The target was an Hpt domain-containing protein from Novosphingopyxis: MSFLDKGEPALAVPLLDAEQTEQLLQTTGFEAFSGFMAGFVGELENRPAIIAEQWTLGDHAAARASAHYLKGPALTIGAARIAALCESIERGDEDRSQRLIGLLQEAAEETGRAVRALIAL

The starting binder was an antibody Fv: VH: QVQLVQSGAEVRKPGASTKVSCKASGYTFTDYNMHWVRQAPGQGLEWMGIINPDNGVKTYAQKLQGRVTMTRDTSTSTVYMELSSLRSEDTAVYYCARSLGSSFLAKFSLGYWGQGTLVTVSS VL: QSVLTQPSSVSGTPGQRVTISCSGSSSNSGSSGVNWYQQLPGTAPKLLIYGNNKRPSGVPDRFSGSKSGTSASLAISGLQSEDEADYYCAAWGVALLASVFGGGTKLTVL

Modelled complex:
């Protein structure tokens, strides 16, 4: 049980799956890897807010499609928590989705900081 | 072959600062991160921080934030760790350690270690 | 804060297999994999395992690592008297932007 257990299974998932991230680097080489990571940071700066806005405006289908759109790059990069939250938003009911979108925004901030530091270190 | 040679043992009074150097050789200095780890007598290992010598980017253990400063001099292939406002609890052997590699898994693994520098803080 | 918990001591007899556990509680962040370090008396630590289960060059294959969930394990097969040392697990806390060491395990070879 996680120390910050909020009752959401996605929160037990790590921000980054180290083995998947390493596999991407080894498969693509350093130049392409850096491009993927930088592009993903760009998505994290914008996509969670887009999802939140679409949901608030009542366009729930668009919000679920935007979550699906973010999930793909997250899986590729090894951003496992983002991917799990996107999956839950895509499949969740209305009662959970507002909470899940808030958790996605928090995870995006944390993951973005971690990825930026990782690239810079 | 990778070598990390640290400055010699120091004795300091409480409230003073210490600055330990770590001179690297046998590899391209700017290609690999340097970590600092300390070990108080009879105690375990405590991570202090990491610096990327290429761009100077660094992060520190939260407990030491505000007292520790890590810098590098690329012209001499040397990393420095400075700890200020010393207390008796800071008595320890201080190690520099180079990352094993530059891959995601290897950059946070301490593959090569200096000989250690004993810093004694006593009144 | 993230904590890595190890038993304070383990023991074994020559030729046996021993394991040392390392449990984490970094629930809202991942890690770059669990590393294992050996520290012989009076010496600097030495990296045995990185990325949960990878051996750097020069480390014998009787040292192995594994991870399941939040728990990692170092196994030493064919135990030898020179394996008597302190062993530390460590991991990078992605959300913390910091590495942490476990408290260490003293291995005694009987």
């Amino acid at each position: 049980m996680s120390f910050l257990d909020k009752g959401e299974p996605a929160l037990a998932v790590p921000l980054l799956d180290a083995e998947q991230t390493e596999q991407l680097l080894q498969t693509t080489g350093f130049e392409a890897f850096s491009g993927f990571m930088a592009g993903f940071v760009g998505e994290l700066e914008n996509r969670p807010a887009i999802i939140a806005e679409q949901w608030t405006l009542g366009d729930h289908a668009a919000a679920r499609a935007s979550a699906h759109y973010l999930k793909g790059p997250a899986l590729t990069i090894g951003a496992a928590r983002i991917a799990a939250l996107c999956e839950s938003i895509e499949r969740g009911d209305e009662d959970r989705s507002q909470r899940l979108i808030g958790l996605l925004q928090e995870a995006a901030e944390e993951t973005g900081r971690a990825v930026r530091a990782l690239i810079a270190l | 072959q990778v070598q990390l040679v640290q400055s010699g043992a120091e004795v300091r009074k409480p409230g003073a600062s210490t600055k330990v150097s770590c001179k690297a050789s046998g590899y391209t200095f700017t290609d690999y991160n340097m970590h600092w780890v300390r070990q108080a007598p009879g105690q375990g290992l405590e991570w202090m921080g990491i610096i990327n010598p290429d761009n100077g980017v660094k992060t520190y253990a939260q407990k030491l934030q505000g007292r520790v400063t890590m810098t590098r001099d690329t012209s001499t292939s040397t990393v420095y760790m400075e700890l200020s406002s010393l207390r008796s609890e800071d008595t320890a052997v201080y190690y520099c350690a180079r990352s094993l590699g530059s891959s995601f898994l290897a950059k946070f693994s301490l593959g090569y270690w200096g000989q250690g520098t004993l810093v004694t803080v006593s009144s | 804060q993230s904590v890595l918990t190890q038993p304070s001591s383990v023991s074994g007899t020559p030729g046996q297999r021993v394991t040392i556990s390392c449990s984490g509680s970094s629930s809202n962040s991942g890690s770059s994999g669990v590393n294992w370090y050996q520290q012989l008396p009076g010496t600097a630590p030495k990296l045995l395992i990185y990325g949960n289960n990878k051996r750097p060059s020069g480390v014998p294959d009787r040292f192995s690592g594994s991870k399941s969930g939040t728990s990692a394990s170092l196994a030493i097969s064919g135990l030898q008297s020179e394996d008597e040392a302190d062993y530390y697990c460590a991991a990078w806390g992605v959300a913390l932007l910091a590495s942490v060491f476990g408290g260490g395990t003293k291995l005694t070879v009987l």

Binder residues carry H: or L: for the heavy or light chain, and target residues have no prefix. Numbering is sequential along each chain.

The site combined the loop around Leu15 and Leu16, the helix bearing Ala18 and Glu22, and the final helix leading to Leu121. The heavy chain gripped the Glu22 helix and the target's tail, while the light chain met the loop, Arg81 and Ala117. All structures and effects on binding here are a prediction model's plausible guesses, not measurements.

## Round 1: L:Val94

The first mutation was L:Val94→Asn, and predicted binding improved. This CDR-L3 valine had rested on Leu15 and Leu16; asparagine kept Leu15 and exchanged Leu16 for Ala114. L:Ser31 also gained a backbone-to-backbone hydrogen bond with Ala18, which may have helped offset some lost CDR-H3 packing. This became the current lead.

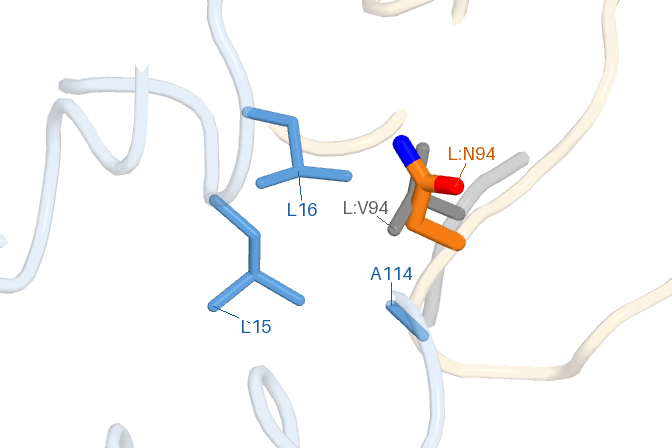
L:Val94→Asn beside Leu15, Leu16 and Ala114, with the old side chain gray, the new one orange and target residues blue. Here and below, any dashes link polar atoms that lie close in one sampled model; the text counts only contacts that most of the models share.

## Round 2: L:Gly33

Modelling L:Gly33→Phe suggested essentially unchanged binding. The ring gave this CDR-L1 position a contact with Ala18, and hydrogen bonds appeared to Leu16 and Glu22, but the L:Ser31 bond to Ala18 disappeared. Gains and losses presumably cancelled, and glycine stayed.

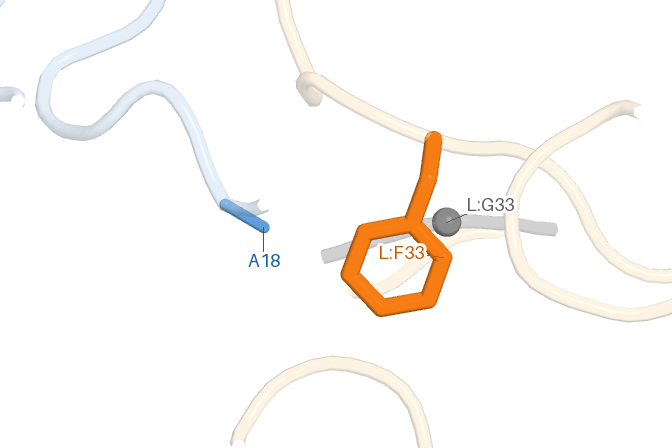
L:Gly33→Phe beside Ala18.

## Round 3: H:Ser103 and H:Phe104

H:Ser103→Thr + H:Phe104→Trp was predicted to reduce affinity. In CDR-H3, threonine only grazed Glu22 and Leu25, while tryptophan kept the phenylalanine's contacts and reached Phe33 and Met37. The L:Ser31 bond to Ala18 was lost again, so the added bulk may have disturbed how the Fv sat. Neither mutation was kept.

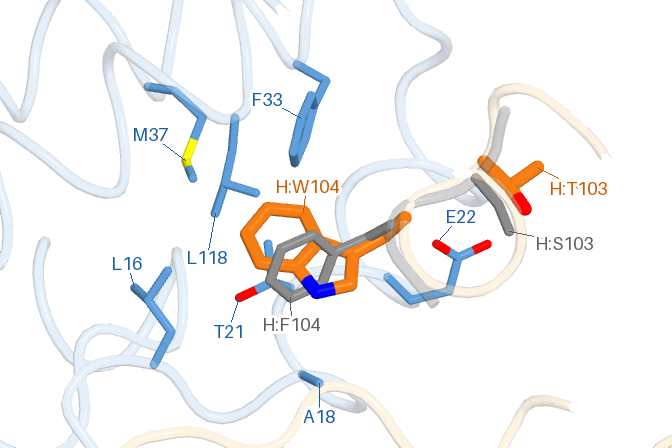
H:Ser103→Thr + H:Phe104→Trp with Thr21, Glu22, Phe33, Met37 and Leu118.

## Round 4: L:Asn94

With L:Asn94→Leu, computed binding went down. Leucine retained Leu15 and Ala114 and added Leu16, so the contacts did not explain the loss. Asparagine stayed, having beaten two aliphatic residues, perhaps because this position remained partly exposed to water.

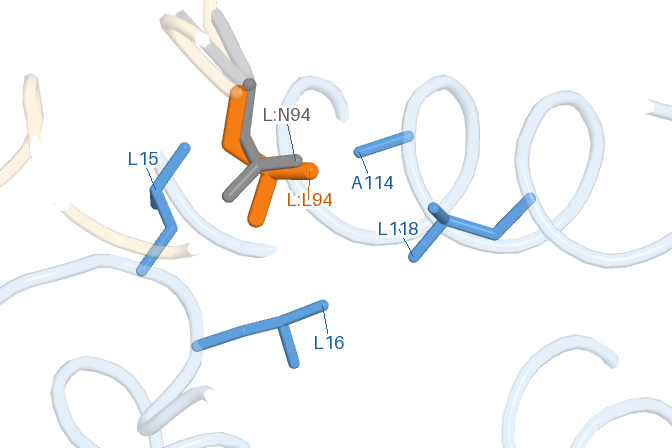
L:Asn94→Leu with Leu15, Leu16, Ala114 and Leu118.

## Round 5: L:Ser32 and L:Leu97

The Fv carrying L:Ser32→Met + L:Leu97→Tyr fell far short of the current lead in predicted binding. The serine had brushed Ala18 and the leucine had lain against Ala117, but the mutant could not be placed reliably on the target. Crowding by either larger side chain was possible, though unproven, and the pair was dropped.

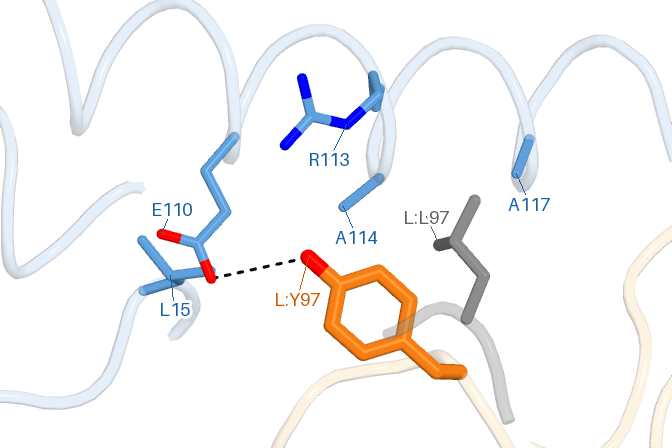
L:Leu97→Tyr with Leu15, Glu110, Arg113, Ala114 and Ala117.

## Round 6: L:Trp92 and L:Leu97

Next came L:Trp92→Tyr + L:Leu97→Val, and modelled binding worsened. Tyrosine lost the tryptophan's packing against Leu121, although valine still met Ala117. The Fv shifted, gaining contacts with Pro14 and Leu16 but losing the Ala18 backbone bond and L:Asn94's contact with Ala114. Shrinking these CDR-L3 residues apparently loosened the seating, and both were discarded.

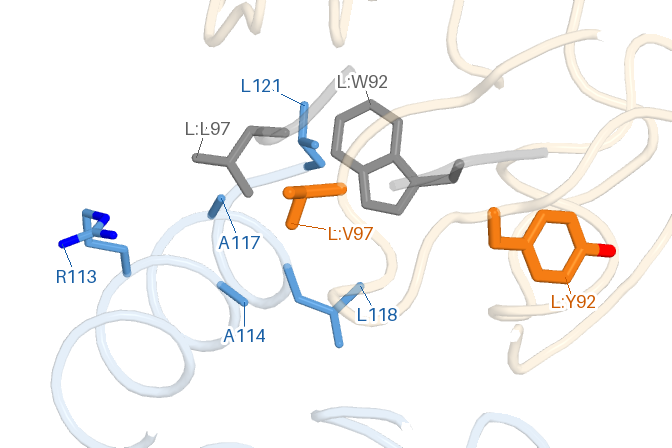
L:Trp92→Tyr + L:Leu97→Val with Arg113, Ala114, Ala117, Leu118 and Leu121.

## Round 7: H:Ser103

The calculation for H:Ser103→Gln suggested poorer binding. Serine had only skimmed Glu22, whereas glutamine lay against it without a hydrogen bond. Confining a flexible polar side chain without that compensation probably cost more than it returned, and serine stayed.

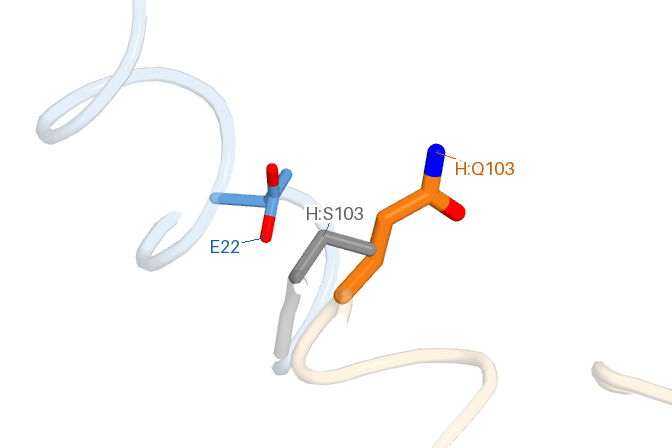
H:Ser103→Gln beside Glu22.

## Round 8: L:Ser31

L:Ser31→Gly was predicted to enhance affinity, and it joined the current lead. The backbone bond from this CDR-L1 position to Ala18 persisted, and no new contact accounted for the gain. Lacking a side chain, glycine may have let the loop make that bond with less strain.

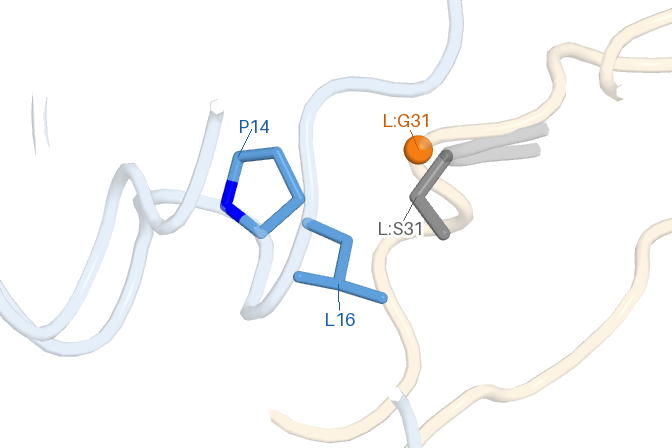
L:Ser31→Gly near Pro14 and Leu16.

## Round 9: L:Gly31

When L:Gly31→Leu was made, expected binding dropped sharply. The position lost its Ala18 bond and all stable contact, and H:Leu105 came away from Glu19. Glycine was retained. The order of glycine, then serine, then leucine suggested little room where the two backbones met.

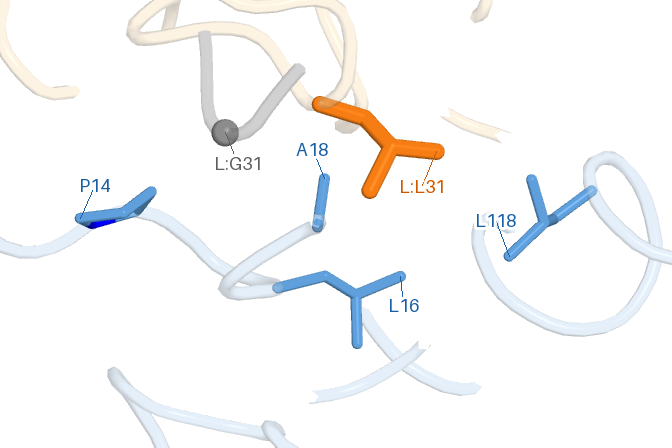
L:Gly31→Leu with Pro14, Leu16, Ala18 and Leu118.

## Round 10: H:Asn52 and H:Val57

The variant with H:Asn52→Val + H:Val57→Leu greatly underperformed the current lead in computed binding and was dropped. Both original CDR-H2 residues had touched Leu121, with the asparagine also hydrogen-bonding to the Ala120 backbone. A valine side chain cannot make that bond, but with two mutations and no dependable model of the complex, the cause remained uncertain.

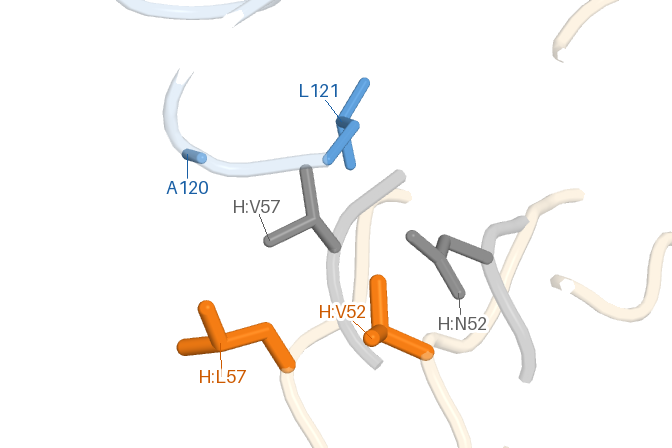
H:Asn52→Val + H:Val57→Leu beside Ala120 and Leu121.

## Round 11: H:Phe104 and H:Ser109

Here the pair was H:Phe104→Ile + H:Ser109→Ala, and predicted binding improved. Isoleucine kept the ring's contacts with Thr21, Glu22, Leu25, Phe33 and Leu118, and added Ala18. H:Leu105 traded Glu19 for packing and a backbone hydrogen bond with Glu22, while L:Asn52 bonded to Glu19.

The smaller, branched residue may have let CDR-H3 settle against the helix. Position 109 made no lasting target contact, but could have influenced the loop's shape. Both mutations were carried forward.

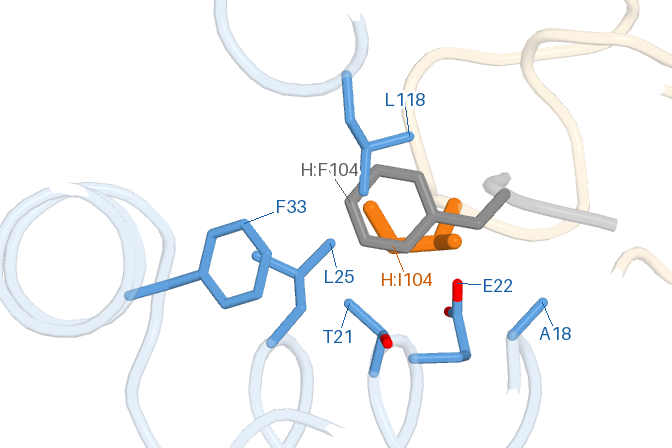
H:Phe104→Ile among Ala18, Thr21, Glu22, Leu25, Phe33 and Leu118.

## Round 12: H:Ser103 and H:Phe108

Modelling H:Ser103→Glu + H:Phe108→Val suggested much poorer binding. The serine had by now acquired a hydrogen bond to Glu22; glutamate lost it and brought a like charge nearby. Valine gave up the phenylalanine's contact with Leu118, H:Ile104 left Leu25, and H:Leu105 released Glu22. Repulsion and lost hydrophobic packing could each have contributed, and the pair was rejected.

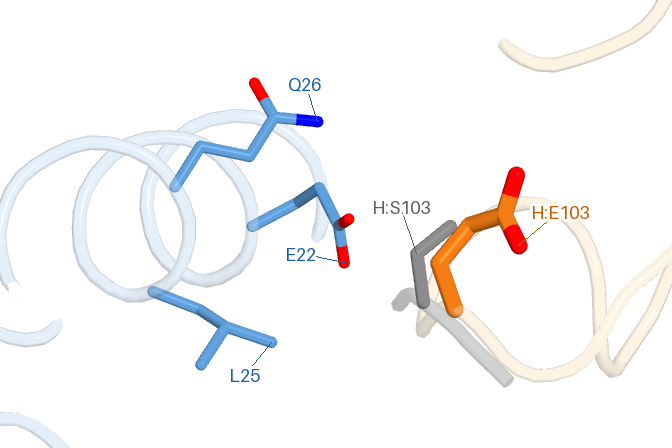
H:Ser103→Glu with Glu22, Leu25 and Gln26.

## Round 13: L:Pro56 and L:Gly93

L:Pro56→Ala + L:Gly93→Asp was computed to enhance affinity, and both entered the current lead. Neither position, in CDR-L2 and CDR-L3 respectively, touched the target consistently before or after. L:Leu97 gained Arg113, while L:Ser26 lost a hydrogen bond to the Ala12 backbone. The benefit was presumably indirect and could not be assigned to either mutation.

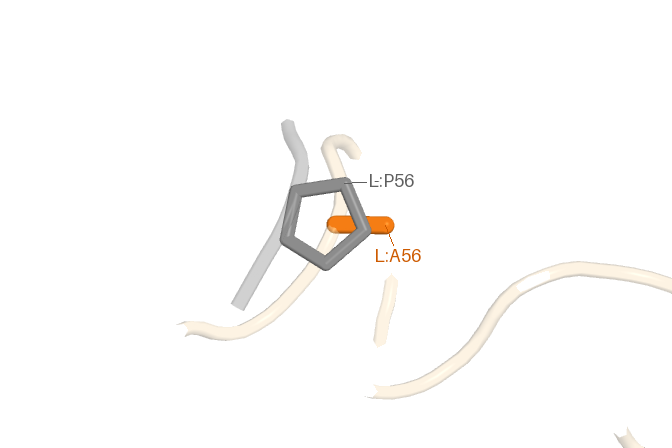
L:Pro56→Ala, with no target residue close enough to draw.

## Round 14: L:Ser32 and L:Asn94

With L:Ser32→Lys + L:Asn94→Ser, predicted binding went down steeply. Lysine, replacing a marginal contact, formed a salt bridge with Asp17 and lay against Glu19, but L:Asn52 lost its bond to Glu19. Serine at 94 surrendered most of the packing against Leu15, Leu16 and Ala114. The salt bridge apparently could not repay those losses, and neither mutation was kept.

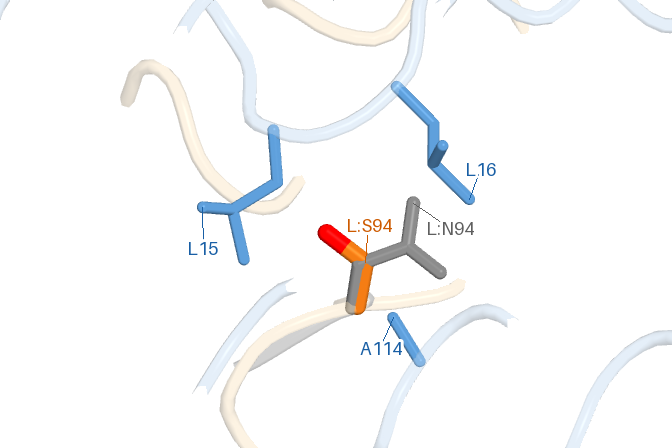
L:Asn94→Ser with Leu15, Leu16 and Ala114.

## Round 15: H:Asn52 and L:Trp92

The Fv bearing H:Asn52→Gln + L:Trp92→Phe trailed the current lead in modelled binding and was set aside. Glutamine, one methylene longer, still touched Leu121 but missed the Ala120 backbone bond. Phenylalanine lost the tryptophan's hold on Leu121, and contacts from H:Phe108 to Leu118 and L:Leu97 to Ala117 lapsed. Exact reach seemed to matter around the target's tail.

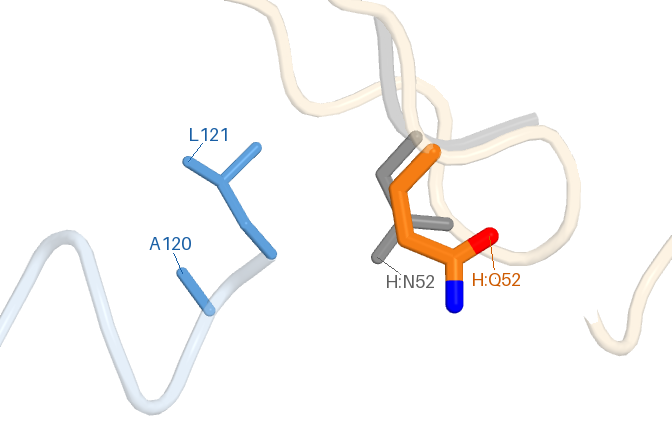
H:Asn52→Gln beside Ala120 and Leu121.

## Round 16: H:Lys107

This time the mutation was H:Lys107→Leu, and predicted binding worsened. The CDR-H3 lysine had hydrogen-bonded to the backbones of Leu118 and Leu121, whereas leucine scarcely reached either. H:Phe108 gained a Leu121 contact as L:Trp92 lost one. Lysine stayed, its amine probably suiting the exposed backbone oxygens at the helix end.

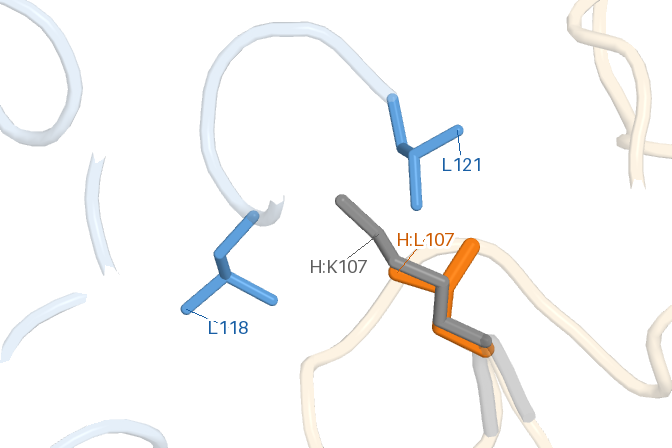
H:Lys107→Leu beside Leu118 and Leu121.

## The resulting design

The best design overall came from round 13: VH: QVQLVQSGAEVRKPGASTKVSCKASGYTFTDYNMHWVRQAPGQGLEWMGIINPDNGVKTYAQKLQGRVTMTRDTSTSTVYMELSSLRSEDTAVYYCARSLGSSILAKFALGYWGQGTLVTVSS VL: QSVLTQPSSVSGTPGQRVTISCSGSSSNSGGSGVNWYQQLPGTAPKLLIYGNNKRASGVPDRFSGSKSGTSASLAISGLQSEDEADYYCAAWDNALLASVFGGGTKLTVL

It carried H:Phe104→Ile + H:Ser109→Ala + L:Ser31→Gly + L:Pro56→Ala + L:Gly93→Asp + L:Val94→Asn. It was predicted to bind far better than the starting Fv, with a confidently modelled interface.

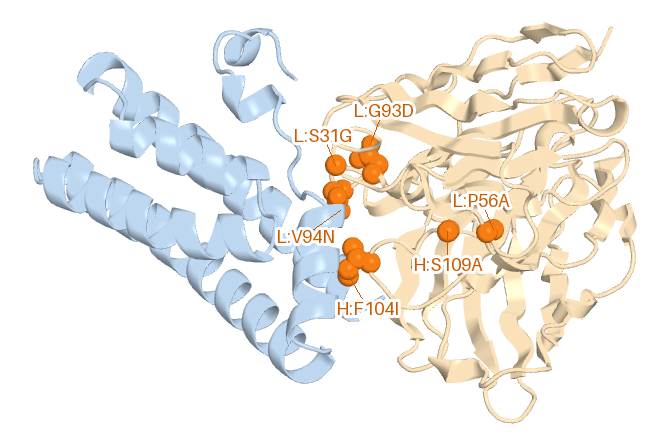
The final complex, with the target pale blue, the binder pale orange and side chains differing from the start as orange spheres.

## What this target wanted

On the Glu22 helix, the predictions favored a close fit: a compact hydrophobic residue such as H:Ile104 among Leu25, Phe33 and Leu118, backbone hydrogen bonds from H:Ile104 and H:Leu105 to Glu22, a small H:Ser103, and L:Gly31 against the Ala18 backbone. Beside Leu15 and Ala114, they preferred L:Asn94 to valine or leucine.

At the tail, they favored hydrogen-bond donors for the target's backbone, namely H:Asn52, H:Asn55 and H:Lys107. Hydrophobic cover came from H:Ile50 and L:Trp92 on Leu121, H:Phe108 on Leu118, and L:Leu97 on Ala117.

The predictions disfavored enlarging L:Gly31 or H:Ser103 and replacing H:Lys107 with leucine. Less certainly, because the mutations came in pairs, they also disfavored an acid beside Glu22, tryptophan in place of H:Phe104, replacing H:Asn52, and shrinking L:Trp92 or H:Phe108. Extra side-chain contact did not improve predicted binding when it cost the backbone bond to Ala18.